This site on an acyltransferase from Prevotellaceae posed a mixed chemical problem. Its strands displayed greasy side chains beside loops rich in amides, carboxylates and backbone polar groups, so a binder had to cover the former without stranding the latter. All structures and outcomes here were model predictions, and experiments might show different effects on binding.

Target sequence: MKNDTARLIIGFNGTIGQSNCQSILSISETGKLIISGLTTLAKGSRLIIDNGNVELGCNFFCNGDCFIRCTSSIKVGDNNMWGWNIMLNTSDGHYTFDSGAERPLEGTIVIGKHVWLTSNIIVAKNTEVASECVVAQGTLVTGKFSEEHCLIGGVPAKIIKRGYSWKA

Starting nanobody (VHH): QVQLQESGGGLVQAGGSLRLSCAASGTTSSILRSGWYRQAPGKEREFVATIFFNGRTSYADSVKGRFTISRDNAKNTVYLQMNSLKPEDTAVYYCAVVTGFGGIKAYWGQGTQVTVSS

In silico complex, binder last:
């Protein structure tokens, strides 16, 4: 859907909250936020782009305390519904070694269209979640889930159910 | 590297209470999220409760209003207060933490048995 009117709402919540968490929007000189329509990150949410691009599709909603930190690329399709305490981070923060080899610090995150991230979810770098998926409460998403219509859950994540659908 | 030590499980009558503890040691400064999961015989491990570094908590619907997760930062310990226990709460309860230093990683405890008799 083409949207001639894009709108960002961050840190606003119609419910009188008791949270002392401040919302943050921070975009560095080498960062870019690209929105395609109504985009809502509710109270306590933090969006920090140290480098690279965060791209949010139409009708993006995050229901609060969502932490998005980008150092490379985060792409999210249309009609995403995210609950509370969702963390996306494209960087490890420190170098790590696996079998003596230095591993890259940064990686990308790609989330498809019409994905429901329920609550209390951490999405690590180099992660893919296909369109039409649901990620269950408490999930640690590591790796690539390219099959649509799945329930994804666990620590670390695995496919729990296939042929799964959800409706807002 | 984080090591987890659970305690507080046991046998309790329905309607009773237990308090689980999960003490963390090692490189605990990077803990992003601590939580409790449980696994009943023949079932998949399921989410019970988590607490994020910013204090935000979340609970499975089946335990809301009965269970409370909390933490003591001075002791690096996370607690699960379980009240109004039901036979359906019988499971092995696992503590898990997710850290951010050196990449996002999960660490699990060995589990503690909770048995609720009717």
């Amino acid at each position: 859907m083409k949207n001639d009117t894009a709108r960002l709402i961050i840190g606003f919540n119609g419910t009188i909250g008791q949270s002392n968490c401040q919302s943050i929007l921070s975009i560095s000189e080498t960062g870019k936020l690209i929105i395609s329509g109504l985009t809502t990150l509710a109270k306590g949410s933090r969006l920090i782009i140290d480098n690279g691009n965060v791209e949010l599709g139409c009708n993006f909603f995050c229901n609060g305390d969502c932490f998005i930190r980008c150092t490379s690329s985060i792409k999210v399709g249309d009609n995403n519904m995210w609950g509370w305490n969702i963390m996306l981070n494209t960087s490890d923060g420190h170098y790590t070694f696996d079998s003596g080899a230095e591993r890259p610090l940064e990686g990308t995150i790609v989330i498809g269209k019409h994905v429901w991230l329920t609550s209390n979810i951490i999405v690590a770098k180099n992660t893919e979640v296909a369109s039409e998926c649901v990620v269950a409460q408490g999930t640690l998403v590591t790796g690539k889930f390219s099959e649509e219509h799945c329930l994804i859950g666990g620590v670390p994540a695995k496919i729990i159910k296939r042929g799964y659908s959800w409706k807002a | 590297q984080v090591q987890l030590q659970e305690s507080g499980g046991g046998l309790v009558q329905a309607g009773g209470s237990l308090r689980l503890s999960c003490a963390a040691s090692g490189t605990t400064s990077s803990i992003l999220r601590s939580g409790w999961y449980r696994q009943a015989p023949g079932k998949e491990r399921e989410f019970v409760a988590t607490i994020f570094f910013n204090g935000r908590t979340s609970y499975a619907d089946s335990v809301k209003g009965r269970f409370t997760i909390s933490r003591d930062n001075a002791k690096n310990t996370v607690y699960l207060q379980m009240n109004s226990l039901k036979p359906e709460d019988t499971a092995v309860y696992y503590c898990a933490v997710v850290t951010g230093f050196g990449g996002i990683k999960a660490y699990w405890g060995q589990g503690t048995q909770v048995t609720v008799s009717s």

Numbering runs sequentially along each chain, without an antibody scheme. Every edit was on the nanobody, and each variant was compared with the baseline, the best design up to that point.

### Variant 1: F52H and G102H

With F52H in CDR2 and G102H in CDR3, the nanobody ranked lower. Phe52 had rested against target Asn85, Asn120 and Ile122, while Gly102 only grazed Asp92, His94 and Thr96. The model could not place this variant reliably, and either histidine could have been responsible.

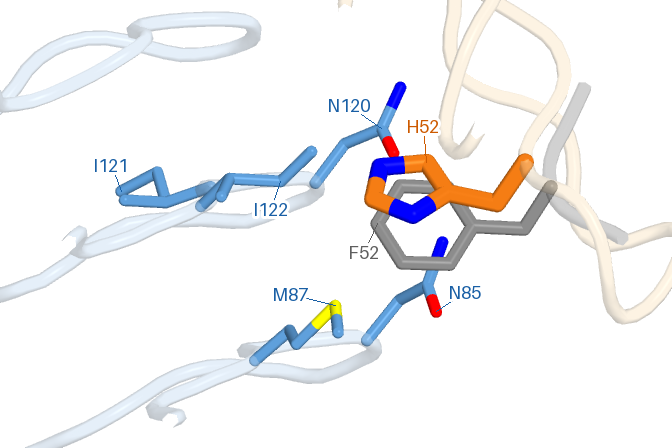
F52H near target Asn85, Asn120 and Ile122, with the old side chain gray, the new one orange and target residues blue. Only one of the repeated predictions is pictured each time, with dashes for its possible hydrogen bonds; the text follows the consensus of the predictions, so the two can differ.

### Variant 2: V98I

The CDR3 edit V98I left predicted affinity about level. Isoleucine met the same hydrophobic target residues as valine, Ile122 and Leu140, and binder Gly102 gained a backbone hydrogen bond to target Asp92. The extra carbon seemed tolerated but unrewarded, so Val98 stayed.

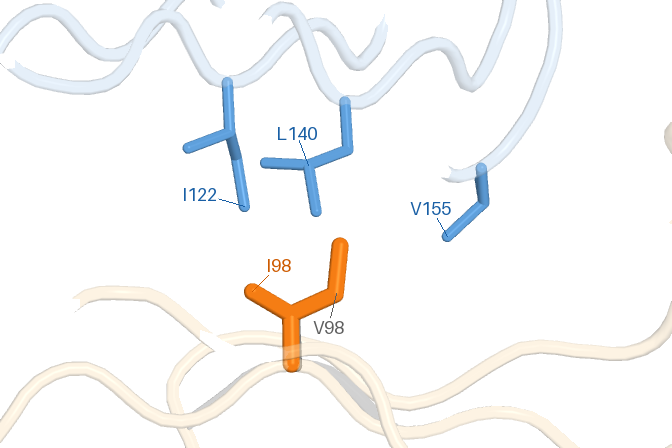
V98I beside target Ile122, Leu140 and Val155.

### Variant 3: F52S

F52S alone was predicted to bind more tightly and became the baseline. The ring's contacts with target Asn85, Asn120 and Ile122 gave way to a hydrogen bond from serine to Asn85. In this setting, a small hydroxyl apparently suited the amide-rich surface better.

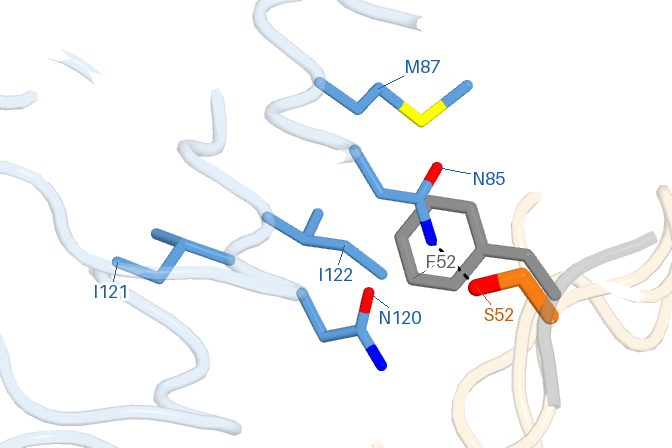
F52S with target Asn85, Met87, Asn120 and Ile122.

### Variant 4: R56T and S58T

Predicted affinity fell with the CDR2 pair R56T and S58T. Arg56 had formed a salt bridge with target Asp65, and Ser58 had hydrogen-bonded to Ser119 while lying against Asn120. No dependable pose emerged. Losing the charge at 56 or adding a branch at 58 were both plausible causes.

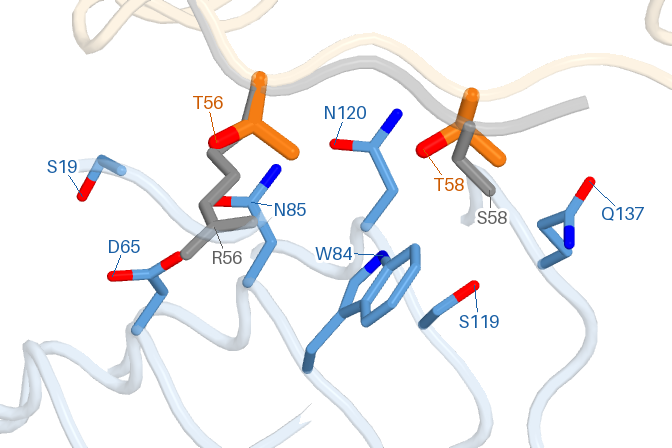
R56T and S58T near target Asp65, Ser119 and Asn120.

### Variant 5: G102Y

G102Y made binding less likely, by the model. This CDR3 glycine had only brushed target Asp92, Thr96 and Arg103, and the tyrosine version had no well-defined placement. The loop may have needed glycine's small size or backbone freedom, which would also fit the earlier histidine result.

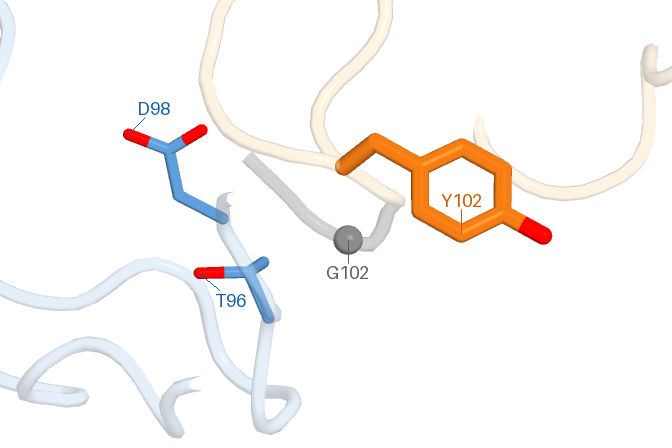
G102Y near target Thr96 and Asp98.

### Variant 6: K105E

The CDR3 charge reversal K105E ranked lower. Lys105 had no persistent target contact, and the glutamate version's pose was uncertain, so the contacts did not explain the loss.

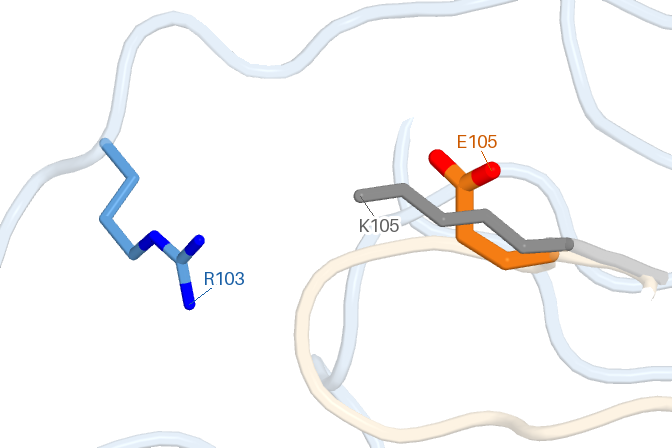
K105E with target Arg103.

### Variant 7: S58H and A106M

Combining S58H in CDR2 with A106M in CDR3 sent predicted affinity down sharply. Ser58 had hydrogen-bonded to target Ser119, while Ala106 lay at the fringe of Leu140 and Val155. Both replacements were bulkier, so crowding was conceivable, but there was no trustworthy structure to confirm it.

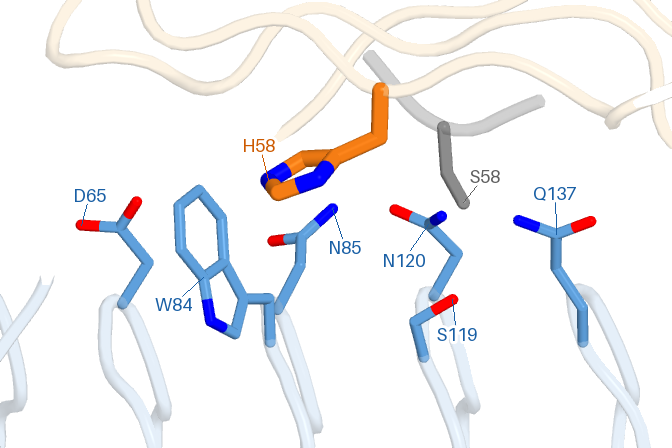
S58H near target Ser119, Asn120 and Gln137.

### Variant 8: S52F and G102P

The variant carrying S52F and G102P was predicted to bind more weakly. Phe52 traded serine's hydrogen bond for its former packing on target Asn85, Asn120 and Ile122, and Pro102 merely skimmed Asp92, His94 and Thr96. Undoing F52S could account for the decline, leaving proline's effect unresolved.

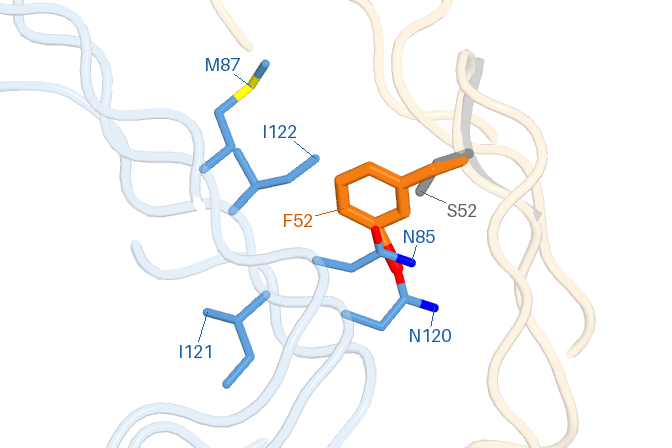
S52F beside target Asn85, Asn120 and Ile122.

### Variant 9: R33K

R33K in CDR1 ranked far lower. Arg33 had lain against target Ile122 and Gly138 and hydrogen-bonded to the backbone of Asn120 and Gly138. With lysine, the model found no convincing arrangement. Lysine may have brought a charge into a sheltered spot without the guanidinium geometry that compensated for burying it.

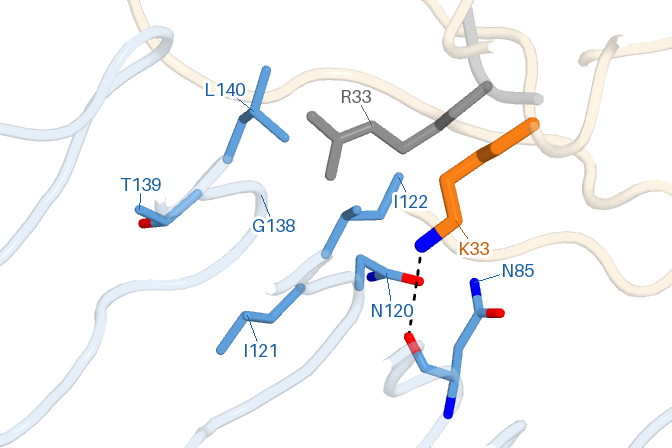
R33K near target Asn120, Ile122 and Gly138.

### Variant 10: R33M

Predicted affinity rose with R33M, which joined Ser52 in the baseline. Methionine gave up arginine's hydrogen bonds but nestled against target Asn120, Ile122 and Gly138, while the backbone of binder Arg56 gained a hydrogen bond to Asn120. Together with the lysine result, this suggested that a flexible, neutral chain filled the space without the cost of stripping water from a charge.

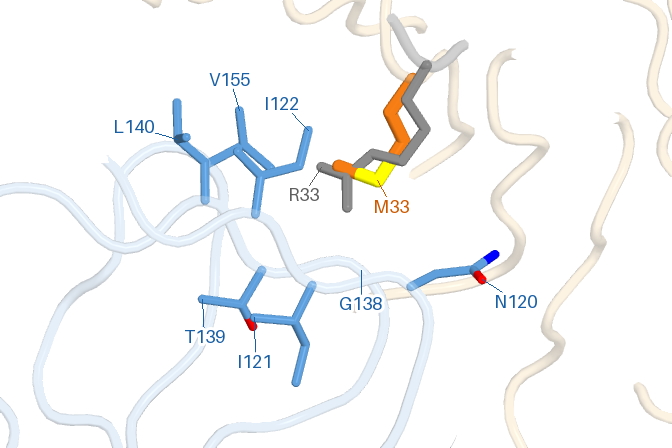
R33M among target Asn120, Ile122 and Gly138.

### Variant 11: S52N and S58Y

Together, S52N and S58Y lowered predicted affinity. Asn52 hydrogen-bonded to target Asn120 as well as Asn85, and Tyr58 replaced serine's bond to Ser119 with packing across Trp84, Asn85, Ser119 and Asn120. However, binder Met33 lost its contacts with Asn120, Ile122 and Gly138. The gains in CDR2 may have come at the price of unseating CDR1.

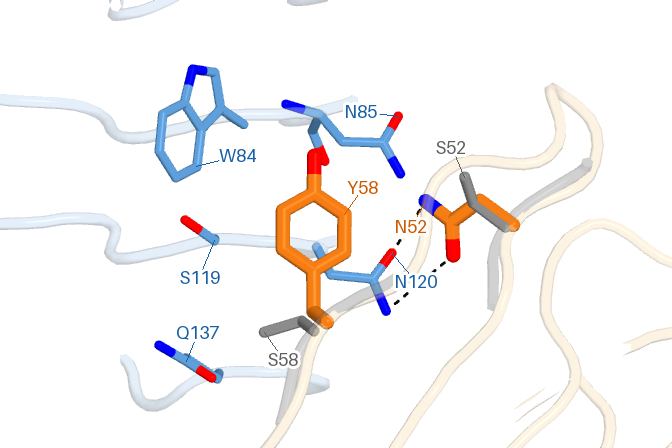
S58Y and S52N near target Trp84, Asn85, Ser119 and Asn120.

### Variant 12: S52F

S52F, made alone on the Met33 baseline, ranked higher and was kept. Phenylalanine exchanged the hydrogen bond to target Asn85 for packing against Asn85, Met87, Asn120 and Ile122. Serine had been preferred alongside Arg33, so the choice at 52 depended on position 33. Both reached target Ile122, and methionine may have let the ring settle better there.

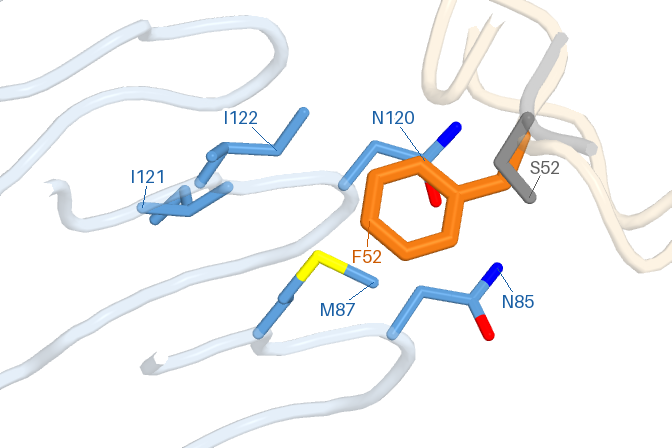
S52F with target Asn85, Met87, Asn120 and Ile122.

### Variant 13: R56S and V98F

With R56S and V98F, the model rated binding much less likely. Arg56 had paired with target Asp65 and leaned on Trp84 and Asn85, while Val98 had covered Ile122 and Leu140. Serine lacked the charge and reach, and phenylalanine may have been too large, but the pose was too uncertain to assign blame.

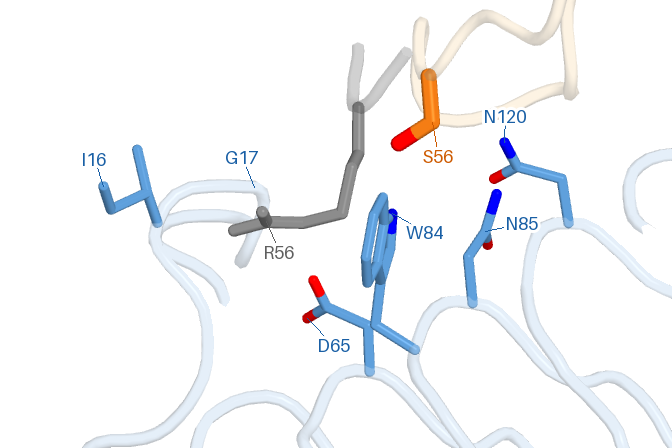
R56S near target Asp65, Trp84 and Asn85.

### Variant 14: R56K and Y59H

The CDR2 edits R56K and Y59H were predicted to tighten binding, and both were carried forward. Lys56 preserved the salt bridge to target Asp65 and the contact with Asn85, though not the Trp84 packing or the backbone bond to Asn120. His59 kept tyrosine's backbone hydrogen bond to target Gln137. These contacts did not explain the gain.

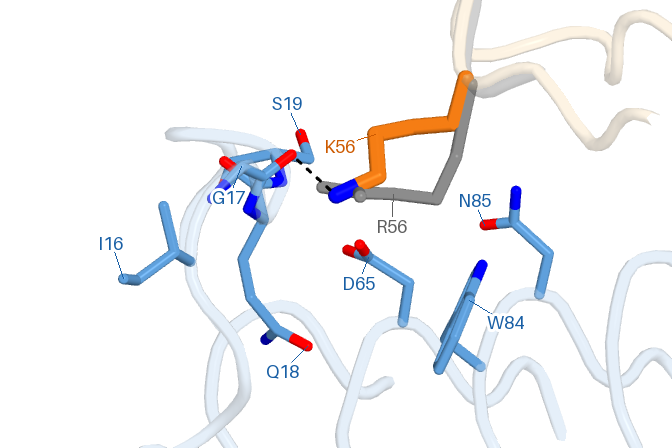
R56K beside target Asp65, Trp84 and Asn85.

### Variant 15: G100K and G103S

G100K with G103S in CDR3 raised predicted affinity, and both entered the baseline. Each glycine had scarcely reached target Asp92. Ser103 remained marginal, but Lys100 lay along Asn89 and hydrogen-bonded to the backbone of Ser91 and Asp92, whose carbonyls would suit an ammonium group. That made lysine the likelier contributor, though it was never tested alone. The gain came despite binder Phe52 leaving target Met87 and Lys56 leaving Asp65 and Asn85.

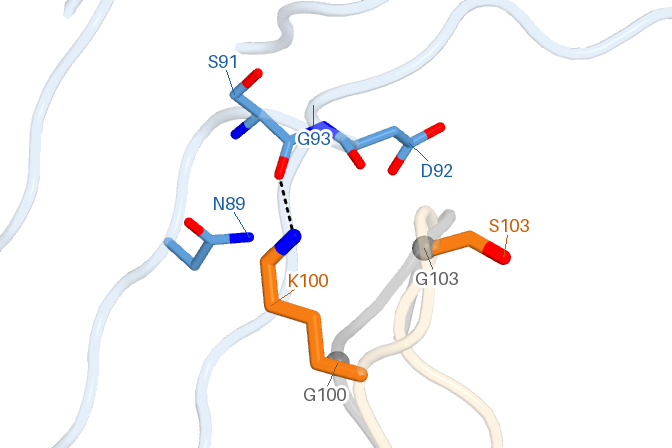
G100K and G103S with target Asn89, Ser91, Asp92 and Gly93.

### Variant 16: I51Y and K56E

The CDR2 pair I51Y and K56E was predicted to bind far more weakly. Position 51 hardly met target Asn120 with either side chain. Lys56 had rested on target Gln18 and bonded to its backbone, whereas Glu56 touched Gln18 and Asn85, bonded to the Ser19 backbone and put its negative charge near Asp65. Binder Thr50 gained packing on Asn120, while Phe52 lost Phe67. Repulsion was a likely cause, although Tyr51 might also have disturbed the loop.

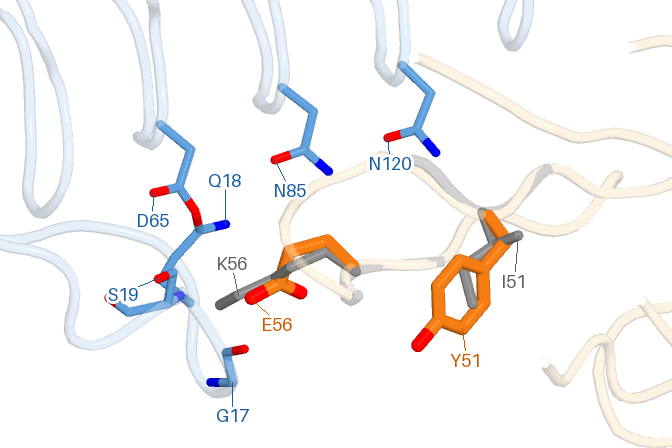
K56E and I51Y near target Gln18, Ser19, Asp65 and Asn120.

### The overall best design

Variant 15 was the best, ranking far above the start with a confidently predicted interface. It carried R33M, R56K, Y59H, G100K and G103S, with position 52 back at phenylalanine.

Final sequence: QVQLQESGGGLVQAGGSLRLSCAASGTTSSILMSGWYRQAPGKEREFVATIFFNGKTSHADSVKGRFTISRDNAKNTVYLQMNSLKPEDTAVYYCAVVTKFGSIKAYWGQGTQVTVSS

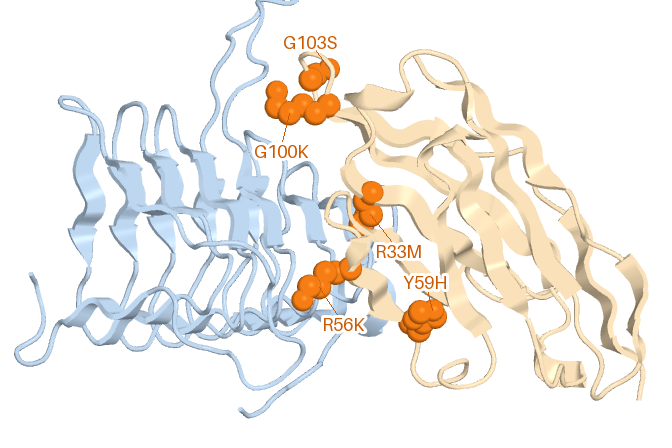
The final complex, with the target pale blue, the binder pale orange and side chains that differ from the start as orange spheres.

### What this target wanted

The predictions favored a nonpolar core over target Phe67, Met87, Ile122 and Leu140, supplied by binder Leu32, Met33, Phe52, Phe53, Val98 and Ile104. Neutral, flexible methionine did best at 33, and with it an aromatic ring at 52. In the framework, unedited Tyr37 and Trp108 bonded to the target backbone at Gly138 and Val155 respectively, while Phe47 covered Gln137 and Gly138.

Around that core, the model favored hydrogen bonding from binder Thr50 to target Asn120, Asn54 to Asn85, and a small Ser58 to Ser119 and Gln137. The best design also had long, positive side chains at 56, near target Gln18, and at 100, reaching the backbone of Ser91 and Asp92. A salt bridge to Asp65 appeared dispensable.

The clearest things to avoid, by these predictions, were lysine at 33, tyrosine at 102 and glutamate at 105. Larger residues at 58, short or acidic ones at 56 and phenylalanine at 98 were also suspect, though each was seen only alongside another edit.